A binder for this site on a response regulator from an unclassified Pelagicoccus faces a mixed chemical problem. The surface combines nonpolar side chains with amides and charged groups, spread over helices and loops. Covering the nonpolar parts releases water, but any polar group buried along with them needs a new partner.

The target sequence is MERLNGNRDGEKDTMLEEKSKGRRVLLVEDDKNQRRMCSIAFKLKFPQHEMKAAGTAREALEIAREFRPNVILVDFGLPDMDGCELCGCLRGEAGLSDSIVISLSGRGEPADFRRSENAGFTRHMVKPPDLDLLESWFHD

The starting design, a 68-residue minibinder that meets the target with two helices, is PPPADARRRRRRALRQEILRELEAIEREAKRKGDPDSAAKVAGWIYQIFRLIYELEIEGIEDEFRRRQ

Folding the sequences together gives this model.
């Protein structure tokens, strides 16, 4: 079963290595204390990964162009743009169409999960994000 | 200049900085009195303390193995 086409095996192995090695994570969250606490927890949990944070959707788009995140956490309620709209903008950027984009909500109501699915988010979490759960998604 | 001693000093300094910052954030959240904000801060503080504890255990185990 693991004797696949060499080109596809090489590409698959490369993708798996990239997913399990250093991830580039972007958090988009307007609350500065939550950005700081998430950054602290992330550094403790994932010293092998890199994280940047943005307080607005515009800042997130600017950072994403250079940082090229492969995992993005997006709060629904941003001061300058709906998080669902930001998801679409991020997916349109070159190199981000394959990124894992995770929506964050304060309460986790069924409507939040439906909103996430309808907007094309990969996953949904309730704030504060559970980093053990996040880690489990790095490998999927 | 052994890297292990420098790493231990940096780790301790980082931990103390983190603890001071968490205390300040917790005080601010309690003073403000918004229960949703306070709950999110508490959730983060719990995760951070758990992560610090896990790293302390791992560091002790690594030192023990190294001395075997």

All structures here are predicted, and each reported effect rests on a computed assessment of the interface, not a measurement. Every round makes substitutions in the incumbent, the best binder so far, and is judged against it.

## Round 1: Ile25Phe, Lys40Asn, Ile52Leu

Together, Ile25Phe, Lys40Asn and Ile52Leu are predicted to improve binding. On the binder's first helix, Phe25 lies against target Asn33 and Met37, as isoleucine did. On the second, Asn40 hydrogen-bonds to target Gln34, whereas lysine rested against Gln34 and Lys127, and Leu52 keeps the contact with target Leu44. Removing a positive charge beside a target lysine may help, but no substitution can be credited alone. All three are carried forward.

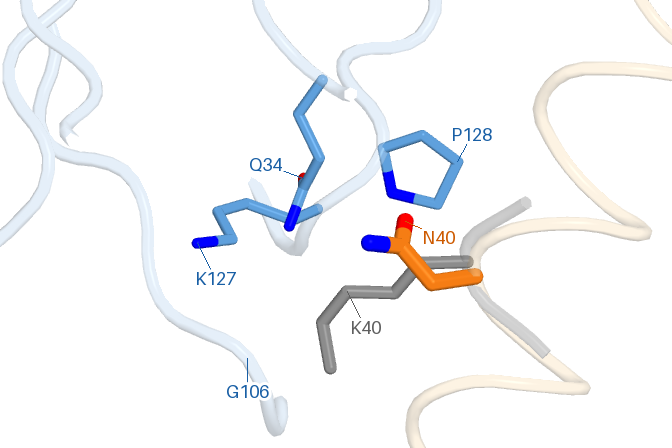
Lys40Asn beside target Gln34, Gly106, Lys127 and Pro128, with the old side chain gray, the new one orange and target residues blue. The close-ups each come from a single predicted structure, whose polar contacts are dashed; the description keeps to bonds found in a majority of the models.

## Round 2: Arg10Glu, Trp44Asn, Ile45Val

The combination of Arg10Glu, Trp44Asn and Ile45Val gives a large predicted loss, and the binder cannot be placed reliably. In the incumbent, Arg10 and Ile45 make no lasting target contact, while Trp44, on the second helix, spans target Met37, Cys38, Ala41, Pro128 and Pro129. Losing that broad ring is the likeliest cause, though it is not isolated here.

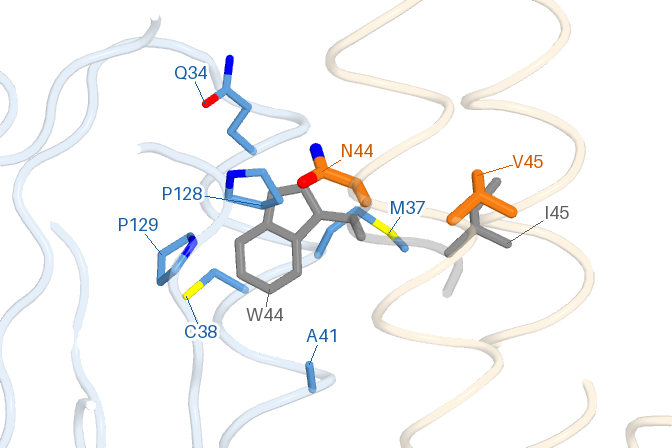
Trp44Asn and Ile45Val, with target Met37, Cys38, Ala41, Pro128 and Pro129.

## Round 3: Trp44Val, Leu51Tyr, Ile57Trp

With Trp44Val, Leu51Tyr and Ile57Trp, the design is predicted to bind far worse. No dependable arrangement of the complex emerges. Valine is probably too small to replace the indole, and tyrosine may crowd the place where binder Leu51 meets target Ala41, Leu44 and Lys45. Binder Ile57 only grazed target Leu44.

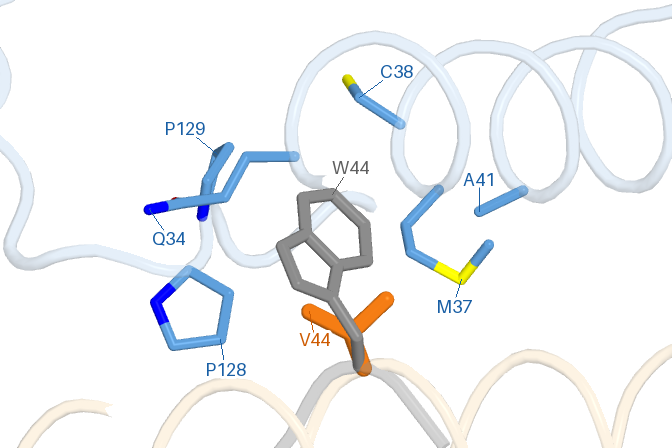
Trp44Val laid onto the earlier pose, near target Met37, Cys38, Ala41, Pro128 and Pro129.

## Round 4: Arg10Glu, Phe25Leu, Trp44Lys

Arg10Glu, Phe25Leu and Trp44Lys are jointly computed to be strongly unfavorable, leaving the binder's position uncertain. Both aromatic rings that lay against target Met37 are gone, and lysine would bring a charge into a largely nonpolar patch. Either change could contribute.

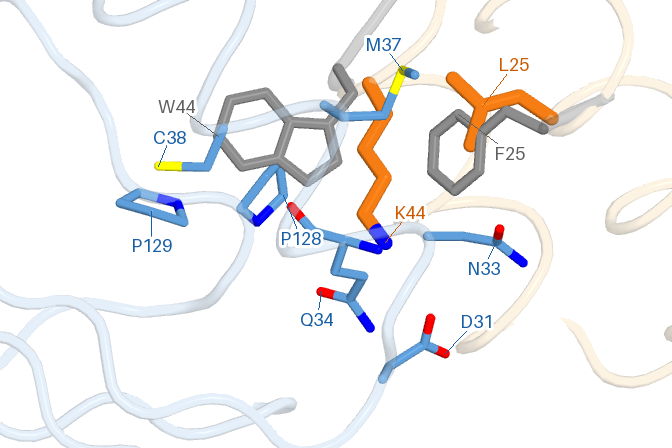
Trp44Lys and Phe25Leu laid onto the earlier pose, near target Asn33, Gln34, Met37 and Pro128.

## Round 5: Glu21Tyr

Predicted affinity decreases sharply with Glu21Tyr. The glutamate, on the binder's first helix, lies along target Arg36, Met37 and Ile40 and forms a salt bridge with the arginine. Tyrosine still touches target Arg36 and Ile40, and binder Ile48 picks up target Met37, but the charge pair is lost. Nonpolar contact apparently cannot make up for it.

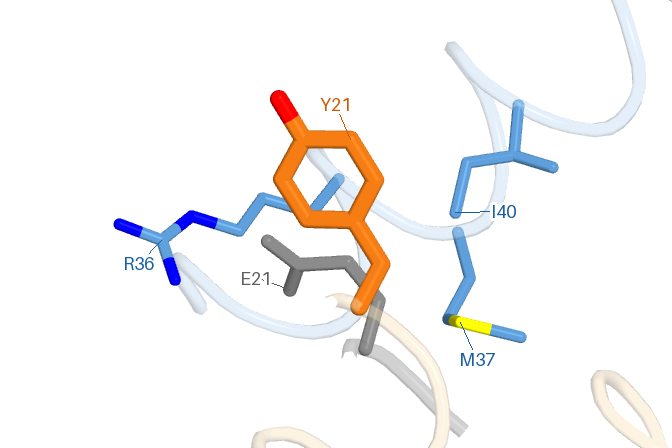
Glu21Tyr with target Arg36, Met37 and Ile40.

## Round 6: Trp44Arg

On its own, Trp44Arg is predicted to impair binding. The binder adopts a different pose, in which Arg44 has no consistent partner on the target. The patch between target Met37 and Pro129 offers no acidic side chain to a buried arginine, which may explain the shift. The round 1 design remains the incumbent.

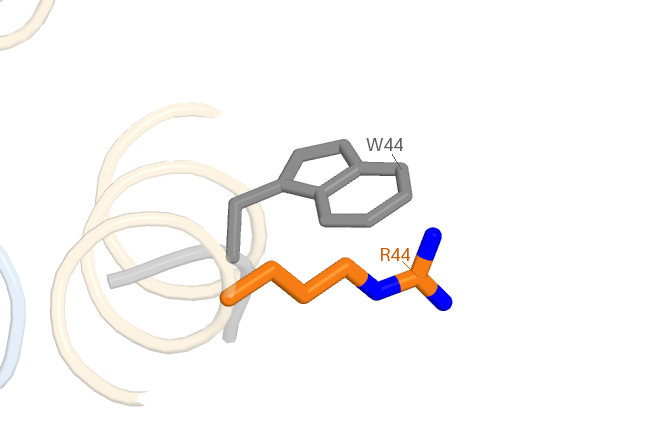
Trp44Arg with the old binder laid onto the new pose and no target residue close enough to draw.

## Round 7: Ile57Val

Ile57Val brings a predicted gain and is carried forward. Isoleucine, late in the binder's second helix, only brushed target Leu44, and valine, one carbon smaller, makes no persistent target contact. The contacts do not explain this result.

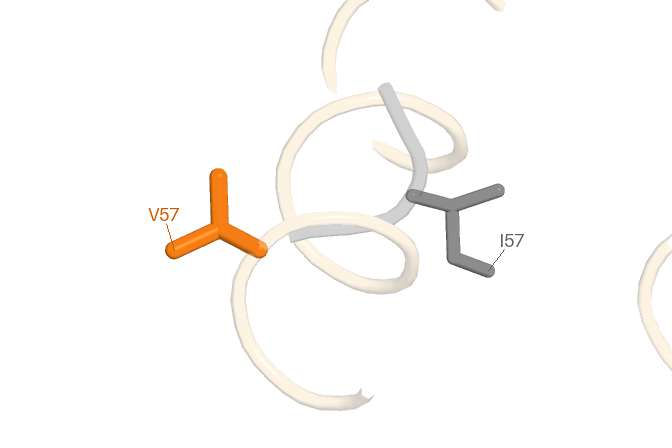
Ile57Val with the old binder laid onto the new pose and no target residue near enough to show.

## Round 8: Ile48Lys, Arg50Ile, Leu55Val

Ile48Lys, Arg50Ile and Leu55Val together are predicted to impair binding severely, and the model settles on no trustworthy complex. In the incumbent, Ile48 sits against target Met37, Ile40 and Ala41, Arg50 pairs with target Asp132, and Leu55 touches target Leu44. Burying a lysine while deleting a salt bridge is plausibly costly, but the effects cannot be separated.

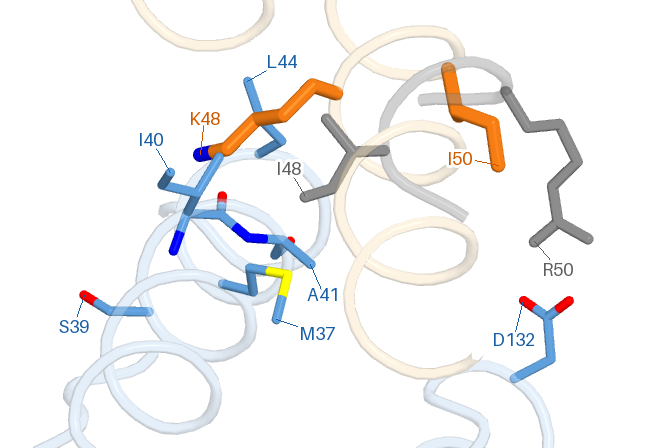
Ile48Lys and Arg50Ile laid onto the earlier pose, near target Met37, Ile40, Ala41 and Asp132.

## Round 9: Glu21Asp

Glu21Asp leaves predicted affinity essentially unchanged. The shorter acid keeps the salt bridge to target Arg36 while giving up contact with target Ile40. Tyrosine did the reverse in round 5, so the charge seems to matter more here than the packing. The incumbent keeps Glu21.

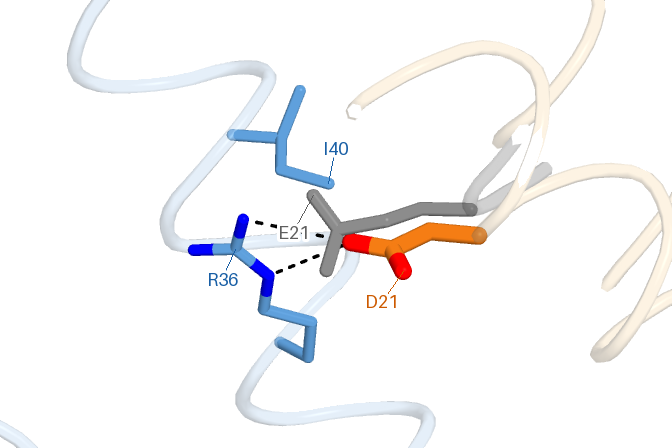
Glu21Asp with target Arg36 and Ile40.

## Round 10: Glu21Arg, Lys32Arg, Asn40Asp

A large predicted loss follows from Glu21Arg, Lys32Arg and Asn40Asp, with no reliable placement of the binder. Arginine at binder position 21 would face target Arg36, turning attraction into repulsion, a reading consistent with rounds 5 and 9. The other substitutions alter the partners of target Asp31 and Gln34, respectively, and may add to the cost.

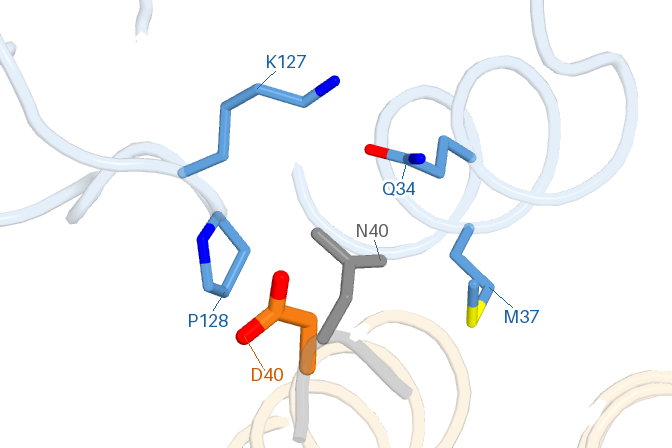
Asn40Asp laid onto the earlier pose, near target Gln34, Met37, Lys127 and Pro128.

## Round 11: Arg50Lys

Arg50Lys is computed to be unfavorable. Lysine, on the binder's second helix, retains the salt bridge to target Asp132 and even avoids arginine's close approach to the like charge of target Lys45. Positive charge alone therefore seems insufficient. Arginine's longer reach and flat guanidinium group may engage the carboxylate better.

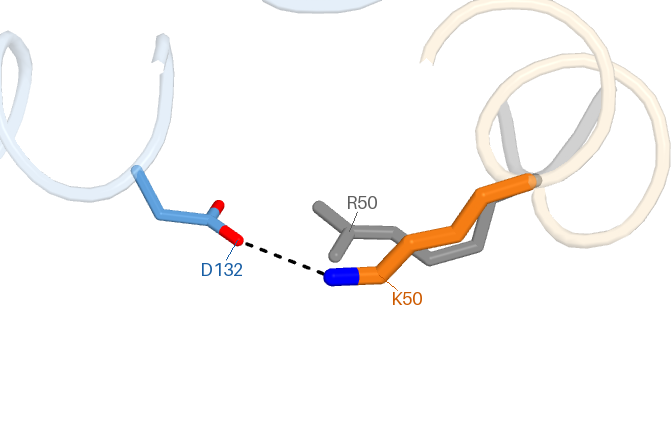
Arg50Lys with target Asp132.

## Round 12: Ile18Thr

The Ile18Thr variant is predicted to bind better and becomes the incumbent. Threonine, on the first helix, keeps isoleucine's contacts with target Ile40 and Leu44. Nearby, binder Leu14 now reaches target Lys43 and Leu44, and binder Glu17 meets target Ile40. The smaller side chain may let this stretch of helix settle closer, so that the benefit comes through its neighbors.

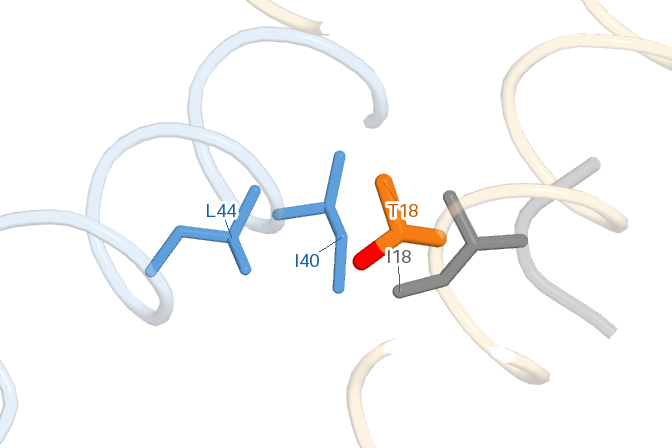
Ile18Thr with target Ile40 and Leu44.

## Round 13: Arg50Glu

Predicted affinity decreases with Arg50Glu. The salt bridge to target Asp132 disappears, and glutamate finds no other partner, as might be expected of an acid facing an acid. Elsewhere, binder Asn40 and Trp44 lose their hydrogen bonds to target Gln34, and binder Thr18 parts from target Leu44.

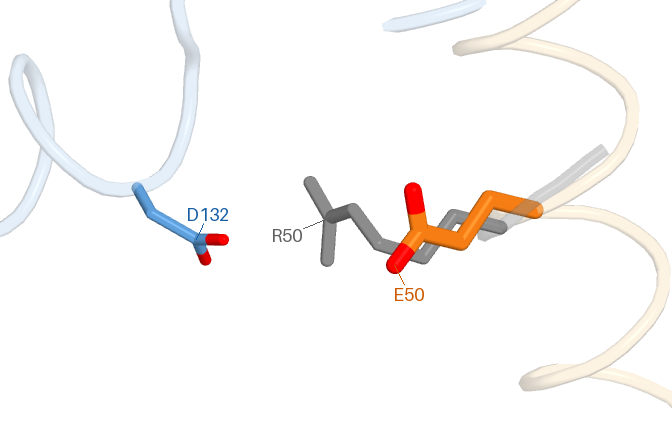
Arg50Glu with target Asp132.

## Round 14: Trp44Asn

Made alone, Trp44Asn is computed to be strongly unfavorable. Asparagine still touches target Met37 and Pro128, but it misses Cys38, Ala41 and Pro129, and neither it nor binder Asn40 hydrogen-bonds to target Gln34. This isolates one substitution from round 2, although in a later incumbent, and suggests that a large ring is needed to bridge the target's helix and loop.

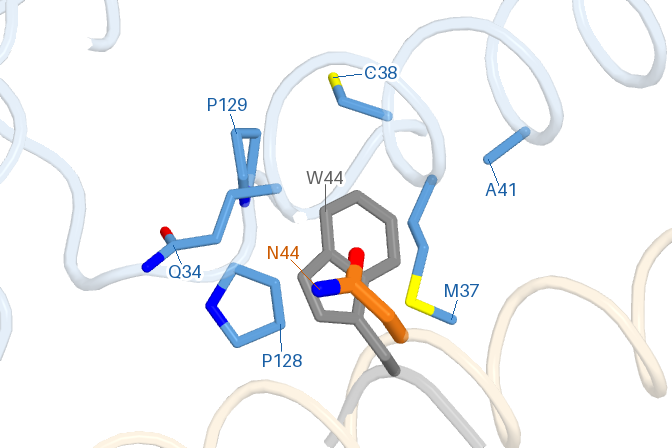
Trp44Asn with target Gln34, Met37, Cys38, Ala41, Pro128 and Pro129.

## Round 15: Glu28Lys, Lys32Arg, Leu52Ile

Carrying Glu28Lys, Lys32Arg and Leu52Ile, the design is predicted to bind much worse. Binder Lys28 scarcely reaches target Asn33, where glutamate rested, while Arg32 preserves the salt bridge to target Asp31 and Ile52 stays on target Leu44. Binder Glu17 and Thr18 lose contact with target Ile40 and Leu44, respectively, though other contacts form, including a salt bridge from binder Asp36 to target Arg107. These mixed changes point to no single cause.

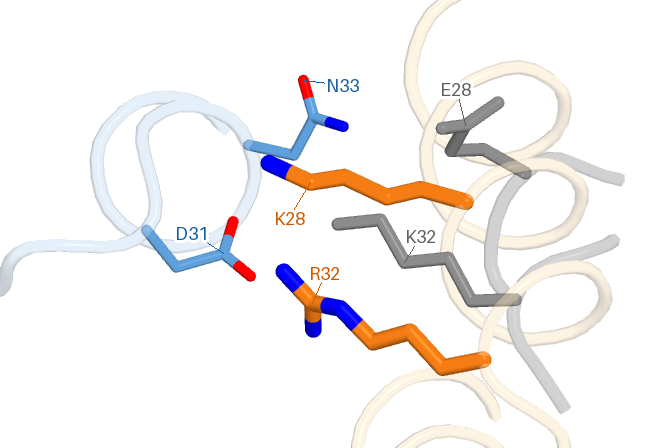
Lys32Arg and Glu28Lys near target Asp31 and Asn33, with the old binder laid onto the new pose.

## Round 16: Leu52Thr

Leu52Thr produces a large predicted loss. Threonine still contacts target Leu44, but binder Thr18 no longer does, and binder Glu17 loses both target Ile40 and its salt bridge to target Lys43. The rearrangement resembles that in round 15. Threonine and isoleucine both branch next to the backbone, so leucine's shape may position the two binder helices better, and threonine's polarity may be a further cost.

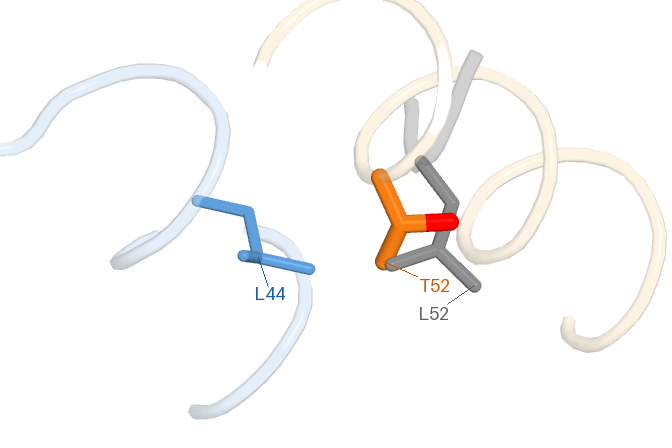
Leu52Thr with target Leu44.

## Round 17: Arg50Asn

Arg50Asn is predicted to impair binding. The short, neutral amide cannot replace the salt bridge to target Asp132 and makes no stable target contact. Binder Thr18 and Leu22 also slip from target Leu44 and Met37, respectively. Alongside the lysine and glutamate results, this suggests that both the charge and the shape of arginine count.

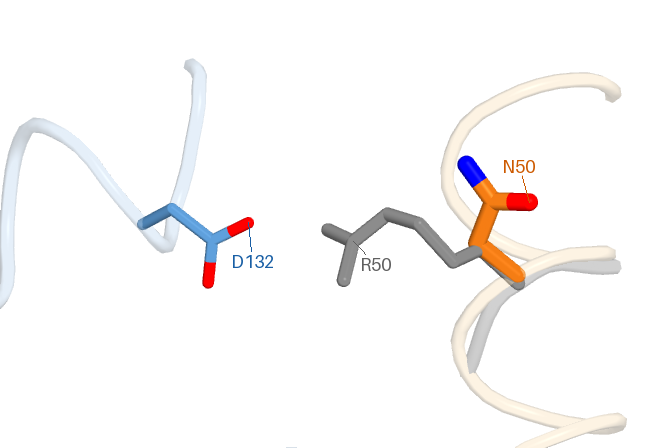
Arg50Asn with target Asp132.

## The resulting design

The best design overall is the incumbent from round 12, which carries Ile18Thr, Ile25Phe, Lys40Asn, Ile52Leu and Ile57Val. It is predicted to bind far better than the start, and its interface is modelled with confidence.

Its sequence is PPPADARRRRRRALRQETLRELEAFEREAKRKGDPDSAANVAGWIYQIFRLLYELEVEGIEDEFRRRQ

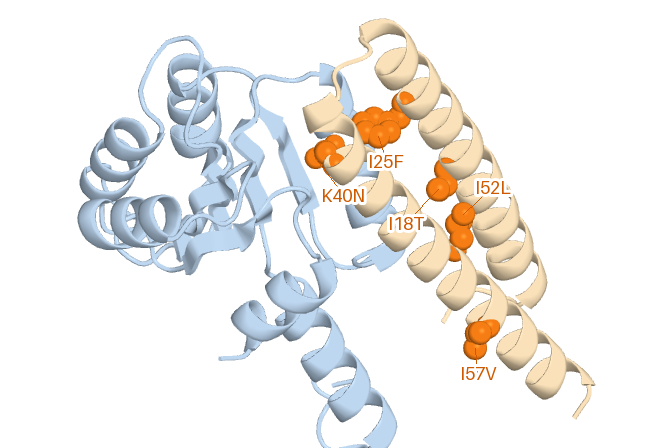
The whole final complex, with the target pale blue, the binder pale orange and side chains that differ from the start as orange spheres.

## What this target wants

The predictions favor a nonpolar core built around tryptophan at binder position 44, reaching from target Met37, Cys38 and Ala41 to the loop prolines. Binder Ile48, Leu51 and Leu52 continue this surface toward target Leu44. On the first helix, threonine is preferred to isoleucine at position 18, perhaps because it lets its neighbors approach. Binder Phe25 and Asn40 belong to the favored design, but their benefit is seen only jointly with Leu52, and that of Val57 has no evident contact behind it.

Around the core, the predictions favor matched charges: an acid at binder position 21, either glutamate or aspartate, for target Arg36, and arginine at position 50 for target Asp132. The final model also pairs binder Glu17 with target Lys43 and binder Lys32 with target Asp31, while binder Gln47 hydrogen-bonds to the backbone of target Pro129 and Leu131, though none of these is tested alone.

The substitutions to avoid, by these predictions, are small or charged residues at binder position 44, loss of the acid at 21, threonine at 52 and replacement of the arginine at 50, even by lysine. A buried charge at 48 is also suspect, although that evidence comes only from a combined change.